The starting design was a 122-residue nanobody modelled against a DUF1905 domain-containing protein from Pseudomonadota, with all three CDR loops touching the target.

Target sequence: MLTLSCGRTYTIDEKIRAEDWPDILLEQWSDERRRIPGWIQKPLACDFIAYAYAPSGRCFLLPVPALQRAWRHHGRRWIETYGRRSAYNPGYVSVSVPVPTEALMQAIVQAMVLN

Starting nanobody: EVQVVESGGGLVQPGGSLRLSCAASGFTFSSDNFIMGWYRQAPGNQHERVAIIYARGGAIYPDSVKGRFTISRDNAKNTGYLQMNSLKSEDTAVYYCATTPDEDVDGPRKYWGQGTQVTVSS

Predicted complex (target, then binder):
């Protein structure tokens, strides 16, 4: 939880990658076989996602409404351009789309400007 | 088990061209989740990423090489390429191919080759 000096409070969810990457993984499916939506496709209780890379400490603060709007507008094209990555867990497979950081930030800015 | 071998380096004059190759074994490029990259390191410096190609062919480059370098791959040959044009003395470095097969979880290990020397000198 983050409280500003004006008293306004924001909720933040954290996501950390173990390696530095030039992209952000947008989780499409938490469990693809059972069609359980990933965080980019489901309602989130947080206002921001803090997306960090452990080795460098680099962190991006991503506003959730703009981020999810960017996914709705560009997600199909991003899948066609960058593909999907599977994470194999006991009993289920989650699926994410690696979106280059620059491309994602451009899309988020567009989503904020257009409402 | 996963191995990559870089080749194609050499000495070239400024303005010249080289094509680097990255031969991979121990997995195949046919996976939709496969990512490959080229990195370089000059003496005393950290690795600099110079190109990434994603599974469906999308590629990204830093400003220092954008427009001059092109990454590509040939899935039938399990080989990636870096076409380097308009070479400058600043491009002198050992070039490394790195690949991350579609496997486990949060931060799968990058598999690196031994590197190939590129020298740009008049």
């Amino acid at each position: 939880m983050l409280t500003l000096s004006c008293g306004r409070t924001y909720t933040i969810d954290e996501k950390i990658r173990a390696e530095d990457w030039p992209d952000i993984l947008l989780e499409q499916w938490s469990d693809e076989r059972r069609r359980i939506p990933g965080w980019i496709q489901k309602p989130l209780a947080c206002d921001f996602i803090a997306y960090a890379y452990a080795p460098s400490g680099r962190c991006f603060l991503l506003p959730v409404p703009a981020l999810q709007r960017a996914w709705r507008h560009h997600g199909r094209r991003w899948i066609e351009t960058y593909g999907r990555r599977s994470a194999y867990n006991p009993g289920y497979v989650s699926v994410s789309v690696p979106v280059p950081t620059e491309a994602l930030m451009q899309a988020i800015v567009q989503a904020m400007v257009l409402n | 088990e996963v191995q990559v071998v870089e080749s194609g380096g050499g000495l070239v004059q400024p303005g010249g061209s080289l094509r680097l190759s990255c031969a991979a074994s121990g997995f195949t490029f046919s996976s939709d989740n496969f990512i490959m990259g080229w990195y370089r390191q000059a003496p005393g410096n950290q690795h600099e990423r110079v190109a990434i190609i994603y599974a469906r062919g999308g590629a990204i480059y830093p400003d220092s090489v954008k427009g001059r370098f092109t990454i590509s791959r040939d899935n039938a040959k399990n080989t990636g390429y870096l076409q380097m044009n308009s070479l400058k003395s600043e491009d002198t470095a050992v070039y490394y191919c790195a690949t991350t097969p579609d496997e486990d979880v949060d931060g799968p290990r990058k598999y690196w080759g031994q590197g190939t020397q590129v020298t740009v000198s008049s």

No binding measurements were involved here; every structure and outcome was computed. Residues are numbered sequentially along each chain, not by an antibody scheme.

In CDR2, Tyr54 hydrogen-bonded to target Asp23 and nestled among the target's Tyr82, Pro98 and Pro100, while Arg56 and Gly58 met the helix end around target Thr81. From CDR1, Asn33 and Ile35 lay against target Arg84 and Arg85. In CDR3, Thr100 and Lys110 leaned on target Trp21, and Asp102 hydrogen-bonded to target Tyr88. Each variant was built from, and compared with, the best design so far, called the template.

## Variant 1: I52W+D102S

For I52W+D102S, the model expected binding to rise. In CDR2, Ile52 had only grazed target Pro22, whereas tryptophan rested against both Trp21 and Pro22. In CDR3, Ser102 gave up the hydrogen bond to target Tyr88. A broad indole covering two target rings was the likelier source of the gain, though the substitutions were not tested separately. Both were carried forward.

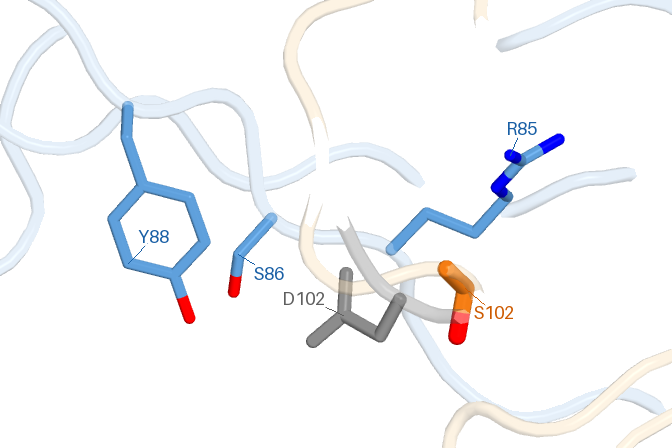
D102S, with the old side chain in gray, the new one in orange, and target Arg85, Ser86 and Tyr88 in blue. Each close-up shows one of several predicted models, with close polar atoms joined by dashes; the text follows the consensus of the predictions, so the two can differ.

## Variant 2: E103S

With E103S, predicted binding improved over the template. Glu103 in CDR3 had lain against target Tyr88, and serine only brushed Ser86 and Tyr88. However, the binder's neighbouring Asp104 gained a salt bridge to target Arg85, so the smaller residue may have helped by letting the loop settle differently. Ser103 joined the template.

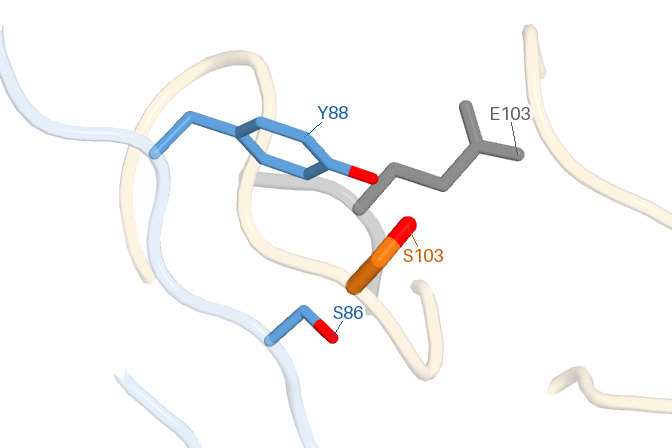
E103S beside target Ser86 and Tyr88.

## Variant 3: Y54I+K110N

The predicted outcome of Y54I+K110N was a greatly destabilized complex. Tyr54 had supplied a hydrogen bond and broad aromatic packing, while Lys110 had formed a salt bridge with target Glu19 and bonded to the backbone of target Asp20. Isoleucine lacks the ring and hydroxyl, and asparagine lacks the charge and reach. The variant could not be placed reliably on the target, and either loss might have been responsible.

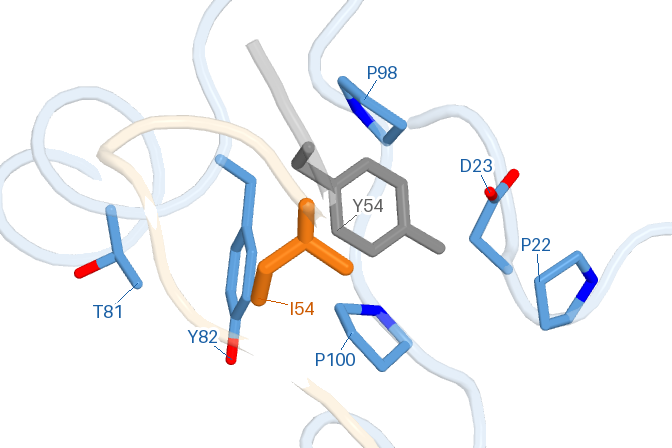
Y54I laid onto the template's pose, among target Pro22, Asp23, Tyr82, Pro98 and Pro100.

## Variant 4: V105S

The modelled interaction of the V105S variant kept roughly the strength of the template. Val105 in CDR3 had rested on target Tyr88, whereas serine only skimmed target Asn89. The salt bridge from Asp104 to target Arg85 also disappeared, suggesting that neither contact was essential. The template kept its valine.

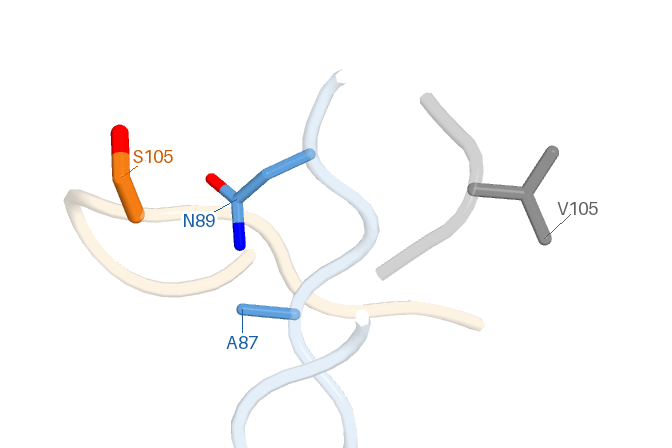
V105S near target Ala87 and Asn89, with the old binder laid onto the new pose.

## Variant 5: Y54D+T100V

For Y54D+T100V, the model expected binding to fall sharply. It found no dependable placement, so only the old contacts offered clues. Aspartate at 54 would remove the aromatic ring and bring a negative charge near target Asp23. Valine at 100 would keep threonine's shape but could not replace its side-chain hydrogen bond to target Arg85.

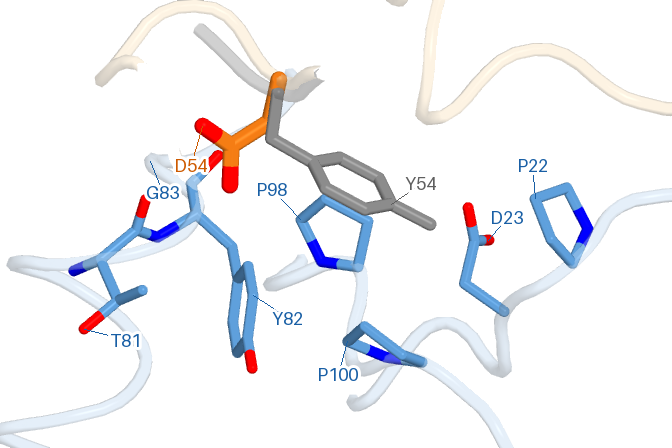
Y54D laid onto the template's pose, with target Asp23, Tyr82, Pro98 and Pro100 among its neighbours.

## Variant 6: T100W+D104V

With T100W+D104V, predicted binding deteriorated relative to the template. Trp100 still touched target Trp21, but the two CDR3 substitutions removed a hydrogen bond and a salt bridge to target Arg85, and Lys110 lost hydrogen bonds to target Glu19 and Asp20. New contacts, including a salt bridge from Asp106 to target Arg17, apparently did not compensate.

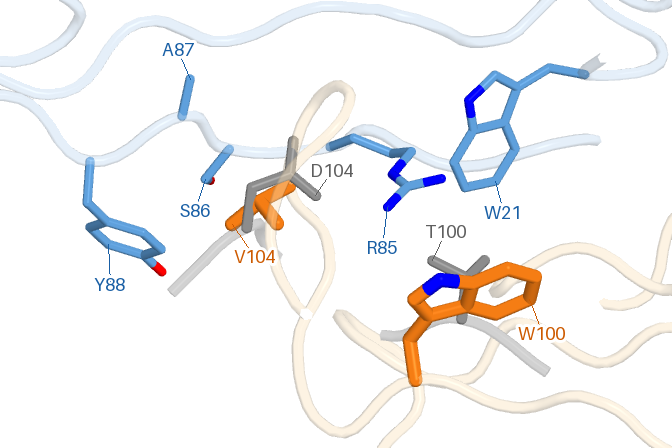
T100W+D104V with target Trp21, Arg85, Ser86, Ala87 and Tyr88.

## Variant 7: S102D+P108D

S102D+P108D was predicted to stabilize the complex. Pro108 in CDR3 had made only glancing contacts, whereas Asp108 formed salt bridges with target Arg17 and Arg85 and lay against Trp21. Position 102, an aspartate again, hydrogen-bonded to the backbone of target Ser86.

Asp104 lost its salt bridge, but new backbone hydrogen bonds joined Ser103 to target Ser86 and Tyr88, and Ala55 to target Tyr82. An acid between two arginines and closer pairing with the target's strand could both have contributed. The two substitutions entered the template together.

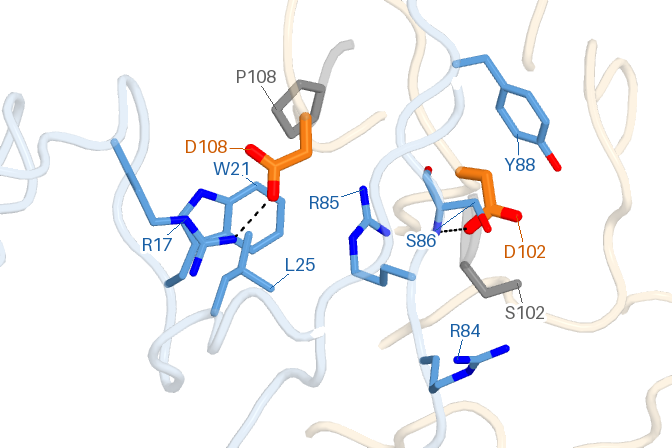
S102D+P108D with target Arg17, Trp21, Arg85, Ser86 and Tyr88.

## Variant 8: Y54Q+G58R

The modelled interaction of the Y54Q+G58R variant was far weaker than the template's, and no trustworthy pose emerged. Glutamine can form hydrogen bonds but cannot reproduce the flat ring of Tyr54. Gly58 had sat backbone to backbone with target Thr81, where arginine might crowd CDR2. The two effects could not be separated.

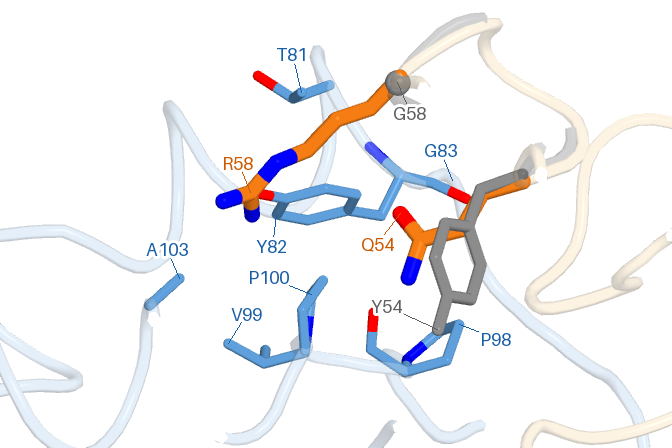
Y54Q+G58R laid onto the template's pose, near target Thr81, Tyr82, Pro98 and Pro100.

## Variant 9: W52I+G58A

For W52I+G58A, the model expected binding to fall. Ile52 still reached target Trp21 and Pro22, though with a smaller surface to offer. Ala58 traded the backbone hydrogen bond to target Thr81 for packing against Thr81 and Tyr82. Hydrogen bonds from Ala55 to target Tyr82 and from Thr100 to target Arg85 were also lost, suggesting a looser fit overall.

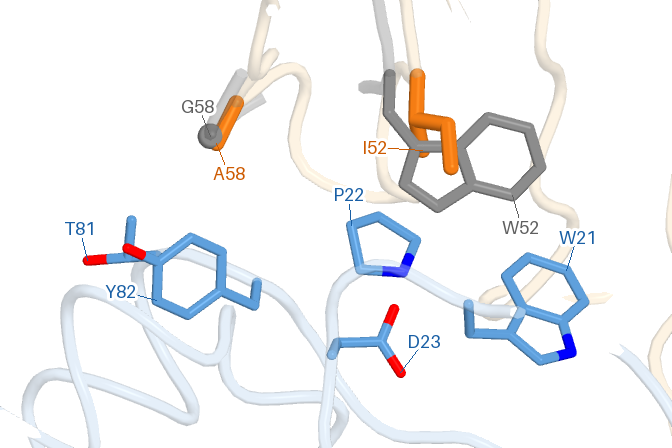
W52I+G58A with target Trp21, Pro22, Asp23, Thr81 and Tyr82.

## Variant 10: S103T+R109Q

With S103T+R109Q, computed binding declined against the template. Thr103 bonded to target Ser86 but no longer paired with the backbone of target Tyr88, perhaps because its branched side chain sat less easily along the strand. Gln109, like the arginine before it, hardly touched target Glu19 and Trp21, although the substitution removed a charge from CDR3. Either change could have mattered.

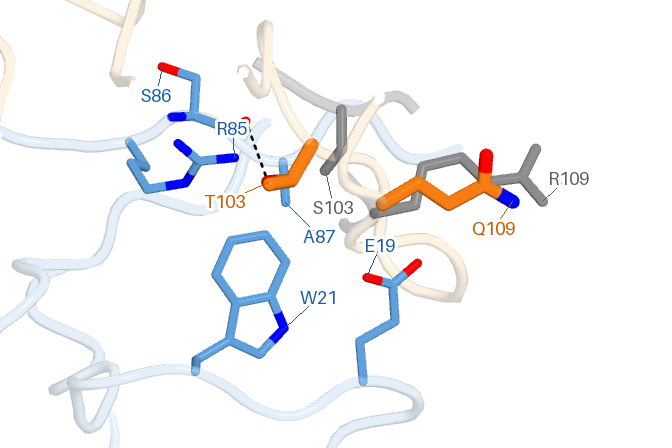
S103T+R109Q with target Glu19, Trp21, Arg85, Ser86 and Ala87.

## Variant 11: G58A

G58A alone was predicted to leave the complex about as stable as before. Alanine again exchanged the backbone hydrogen bond for contact with target Thr81 and Tyr82, and Ala55 again lost its bond to the target. Because this was tolerated, the decline in variant 9 probably came from replacing Trp52. Gly58 stayed in the template.

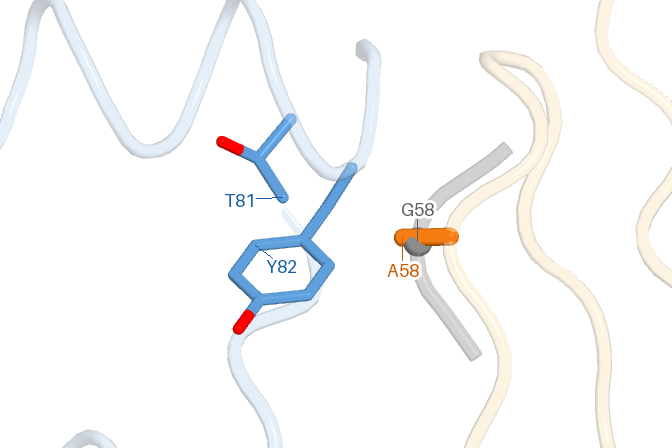
G58A beside target Thr81 and Tyr82.

## Variant 12: G57H+D108A

The modelled interaction of the G57H+D108A variant lost strength against the template. Ala108 remained on target Trp21 but could not form the salt bridges to Arg17 and Arg85. In CDR2, His57 made only the faint contact with target Thr81 that glycine had. The missing charge was the most visible explanation, but a cost from replacing glycine could not be excluded.

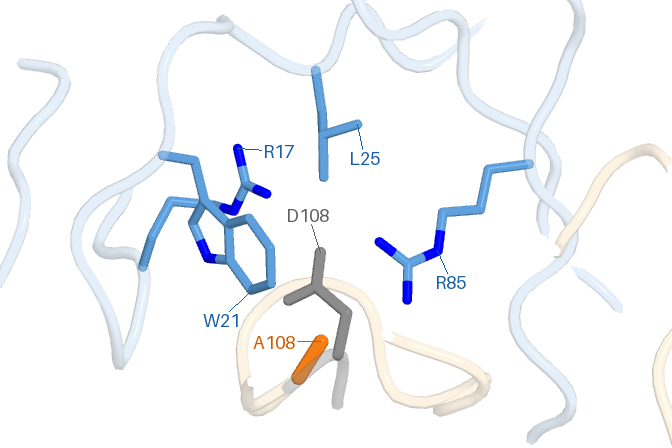
D108A with target Arg17, Trp21, Leu25 and Arg85.

## Variant 13: F29L

For F29L, the model expected binding to weaken. Phe29 in CDR1 had pressed against target Tyr88, while leucine found no lasting contact. Asp102 also lost its hold on target Ser86. The aromatic ring probably supplied reach that leucine lacked, and may have helped to steady CDR3.

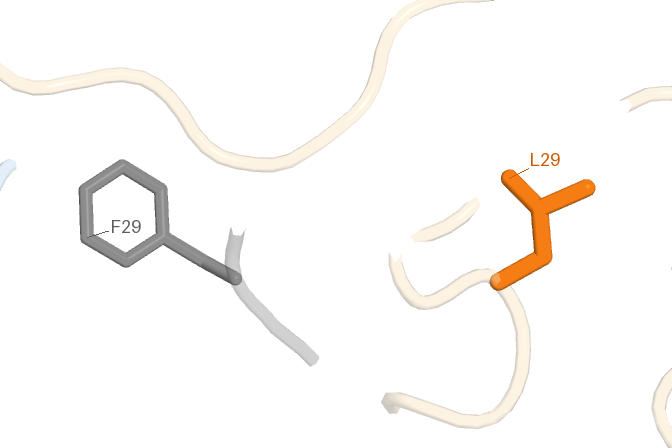
F29L, with the old binder laid onto the new pose and no target residue close enough to draw.

## Variant 14: G57Y

With G57Y, predicted binding deteriorated severely. Tyrosine, like glycine, scarcely met target Thr81, so the local contacts did not explain the result. Over in CDR3, Ser103 lost both backbone bonds to target Ser86 and Tyr88. Glycine permits backbone angles that other residues resist, and replacing it may have altered CDR2 enough to disturb how the nanobody sat.

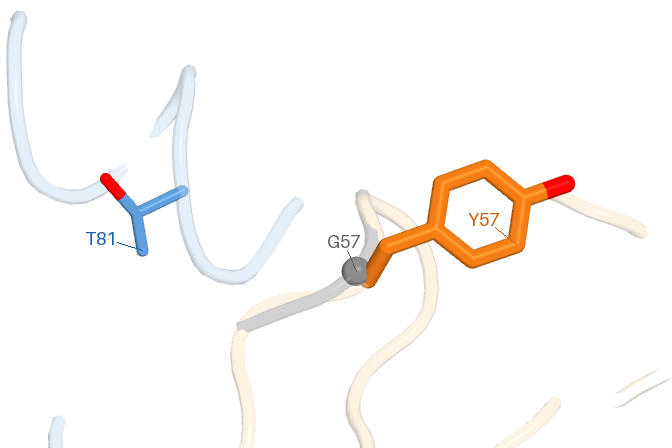
G57Y beside target Thr81.

## Variant 15: W52V+G57N

The predicted outcome of W52V+G57N was a less stable complex. Val52 lost target Trp21 and only grazed Pro22, while Asn57 added nothing at target Thr81. Asp102 and Ser103 both lost hydrogen bonds to target Ser86. Reduced packing at 52 and the loss of glycine at 57 were each plausible causes.

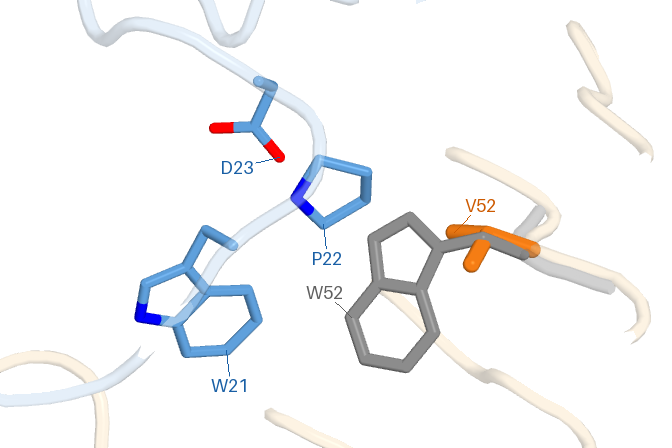
W52V with target Trp21, Pro22 and Asp23.

## Variant 16: R109M

The modelled interaction of the R109M variant lost a great deal of strength. Neither side chain made more than slight contact with the target, yet the pose shifted. Tyr54 came away from target Pro100, and Ala55 and Thr100 lost hydrogen bonds, despite some new CDR3 contacts. Arg109 may have supported the loop's shape, which would also fit variant 10, but its direct contacts gave no explanation.

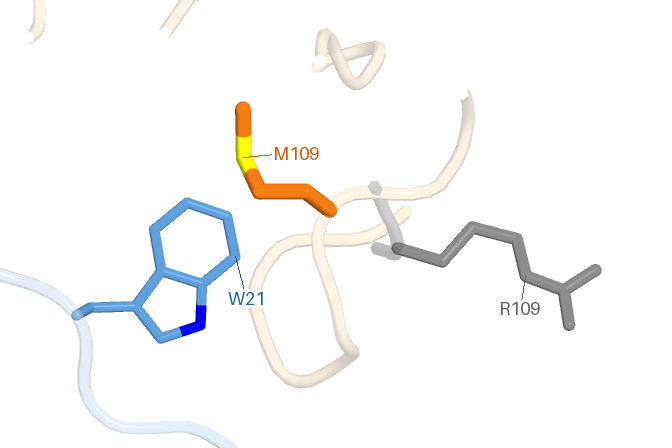
R109M near target Trp21, with the old binder laid onto the new pose.

## Variant 17: P101G

For P101G, the model expected binding to hold about level. The backbone of Pro101 in CDR3 had hydrogen-bonded to target Arg85, which glycine merely brushed. Thr100 and Asp102 lost hydrogen bonds too, while Asn33 gained one to the backbone of target Ser86. The contacts did not fully explain why so little changed. The template retained proline.

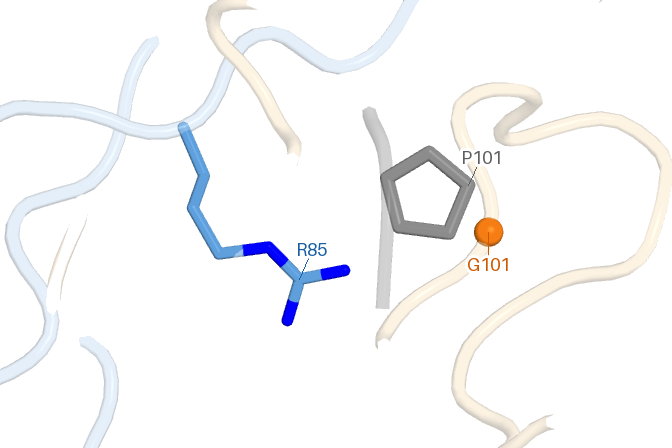
P101G beside target Arg85.

## Variant 18: N33D+W52V

With N33D+W52V, predicted binding dropped far below the template's. Asn33 in CDR1 had lightly touched target Arg84, but aspartate made no stable contact despite its complementary charge. Val52 still met target Trp21 and Pro22, while Thr100, Pro101 and Asp102 lost hydrogen bonds to target Arg85 and Ser86. The added acid may have unsettled an already acidic CDR3, though the smaller residue at 52 could have shared the blame.

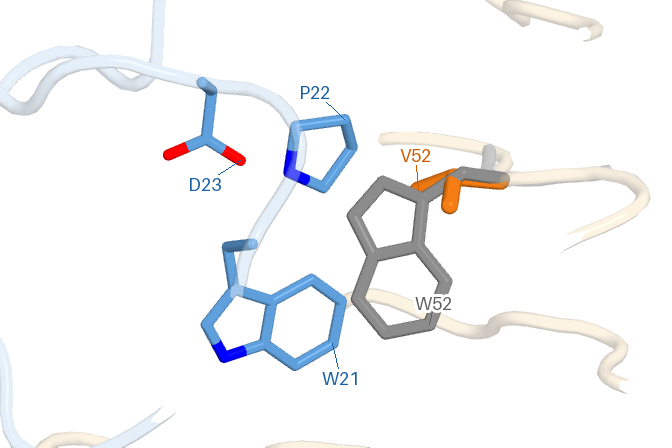
W52V beside target Trp21, Pro22 and Asp23.

## The best design

Variant 7 was the best of the series, with a confidently modelled interface and predicted binding far better than the start's. It differed from the starting design by I52W+E103S+P108D, since position 102 had returned to aspartate.

Final sequence: EVQVVESGGGLVQPGGSLRLSCAASGFTFSSDNFIMGWYRQAPGNQHERVAWIYARGGAIYPDSVKGRFTISRDNAKNTGYLQMNSLKSEDTAVYYCATTPDSDVDGDRKYWGQGTQVTVSS

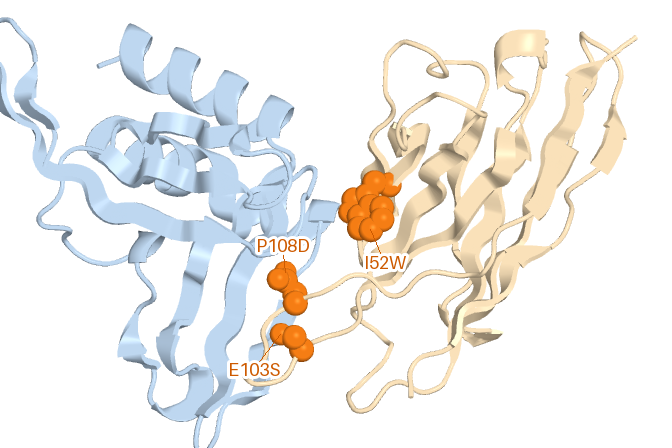
The whole final complex, with the target in pale blue, the binder in pale orange, and side chains that differ from the start as orange spheres.

## What this target wants

The predictions favored large aromatic residues at three binder positions: Trp52 against target Trp21 and Pro22, Phe29 against target Tyr88, and Tyr54 among target Asp23, Tyr82, Pro98 and Pro100. Every replacement of Tyr54 fared very badly, although each came with a second substitution.

In CDR3, they favored complementary charges and backbone pairing. The best arrangement had an acid at 108 between target Arg17 and Arg85, Lys110 beside target Glu19, and Thr100 bonded to target Arg85. Asp102 and a small serine at 103 lay along the target strand from Ser86 to Tyr88.

The predictions argued against shrinking the aromatics, removing those paired charges, or treating lightly contacting residues as free to change. Gly57 and Arg109 hardly touched the target, yet tyrosine at 57 and methionine at 109 were each very costly. There was more room at 58, 101 and 105, where the small residues tried left predicted binding about the same.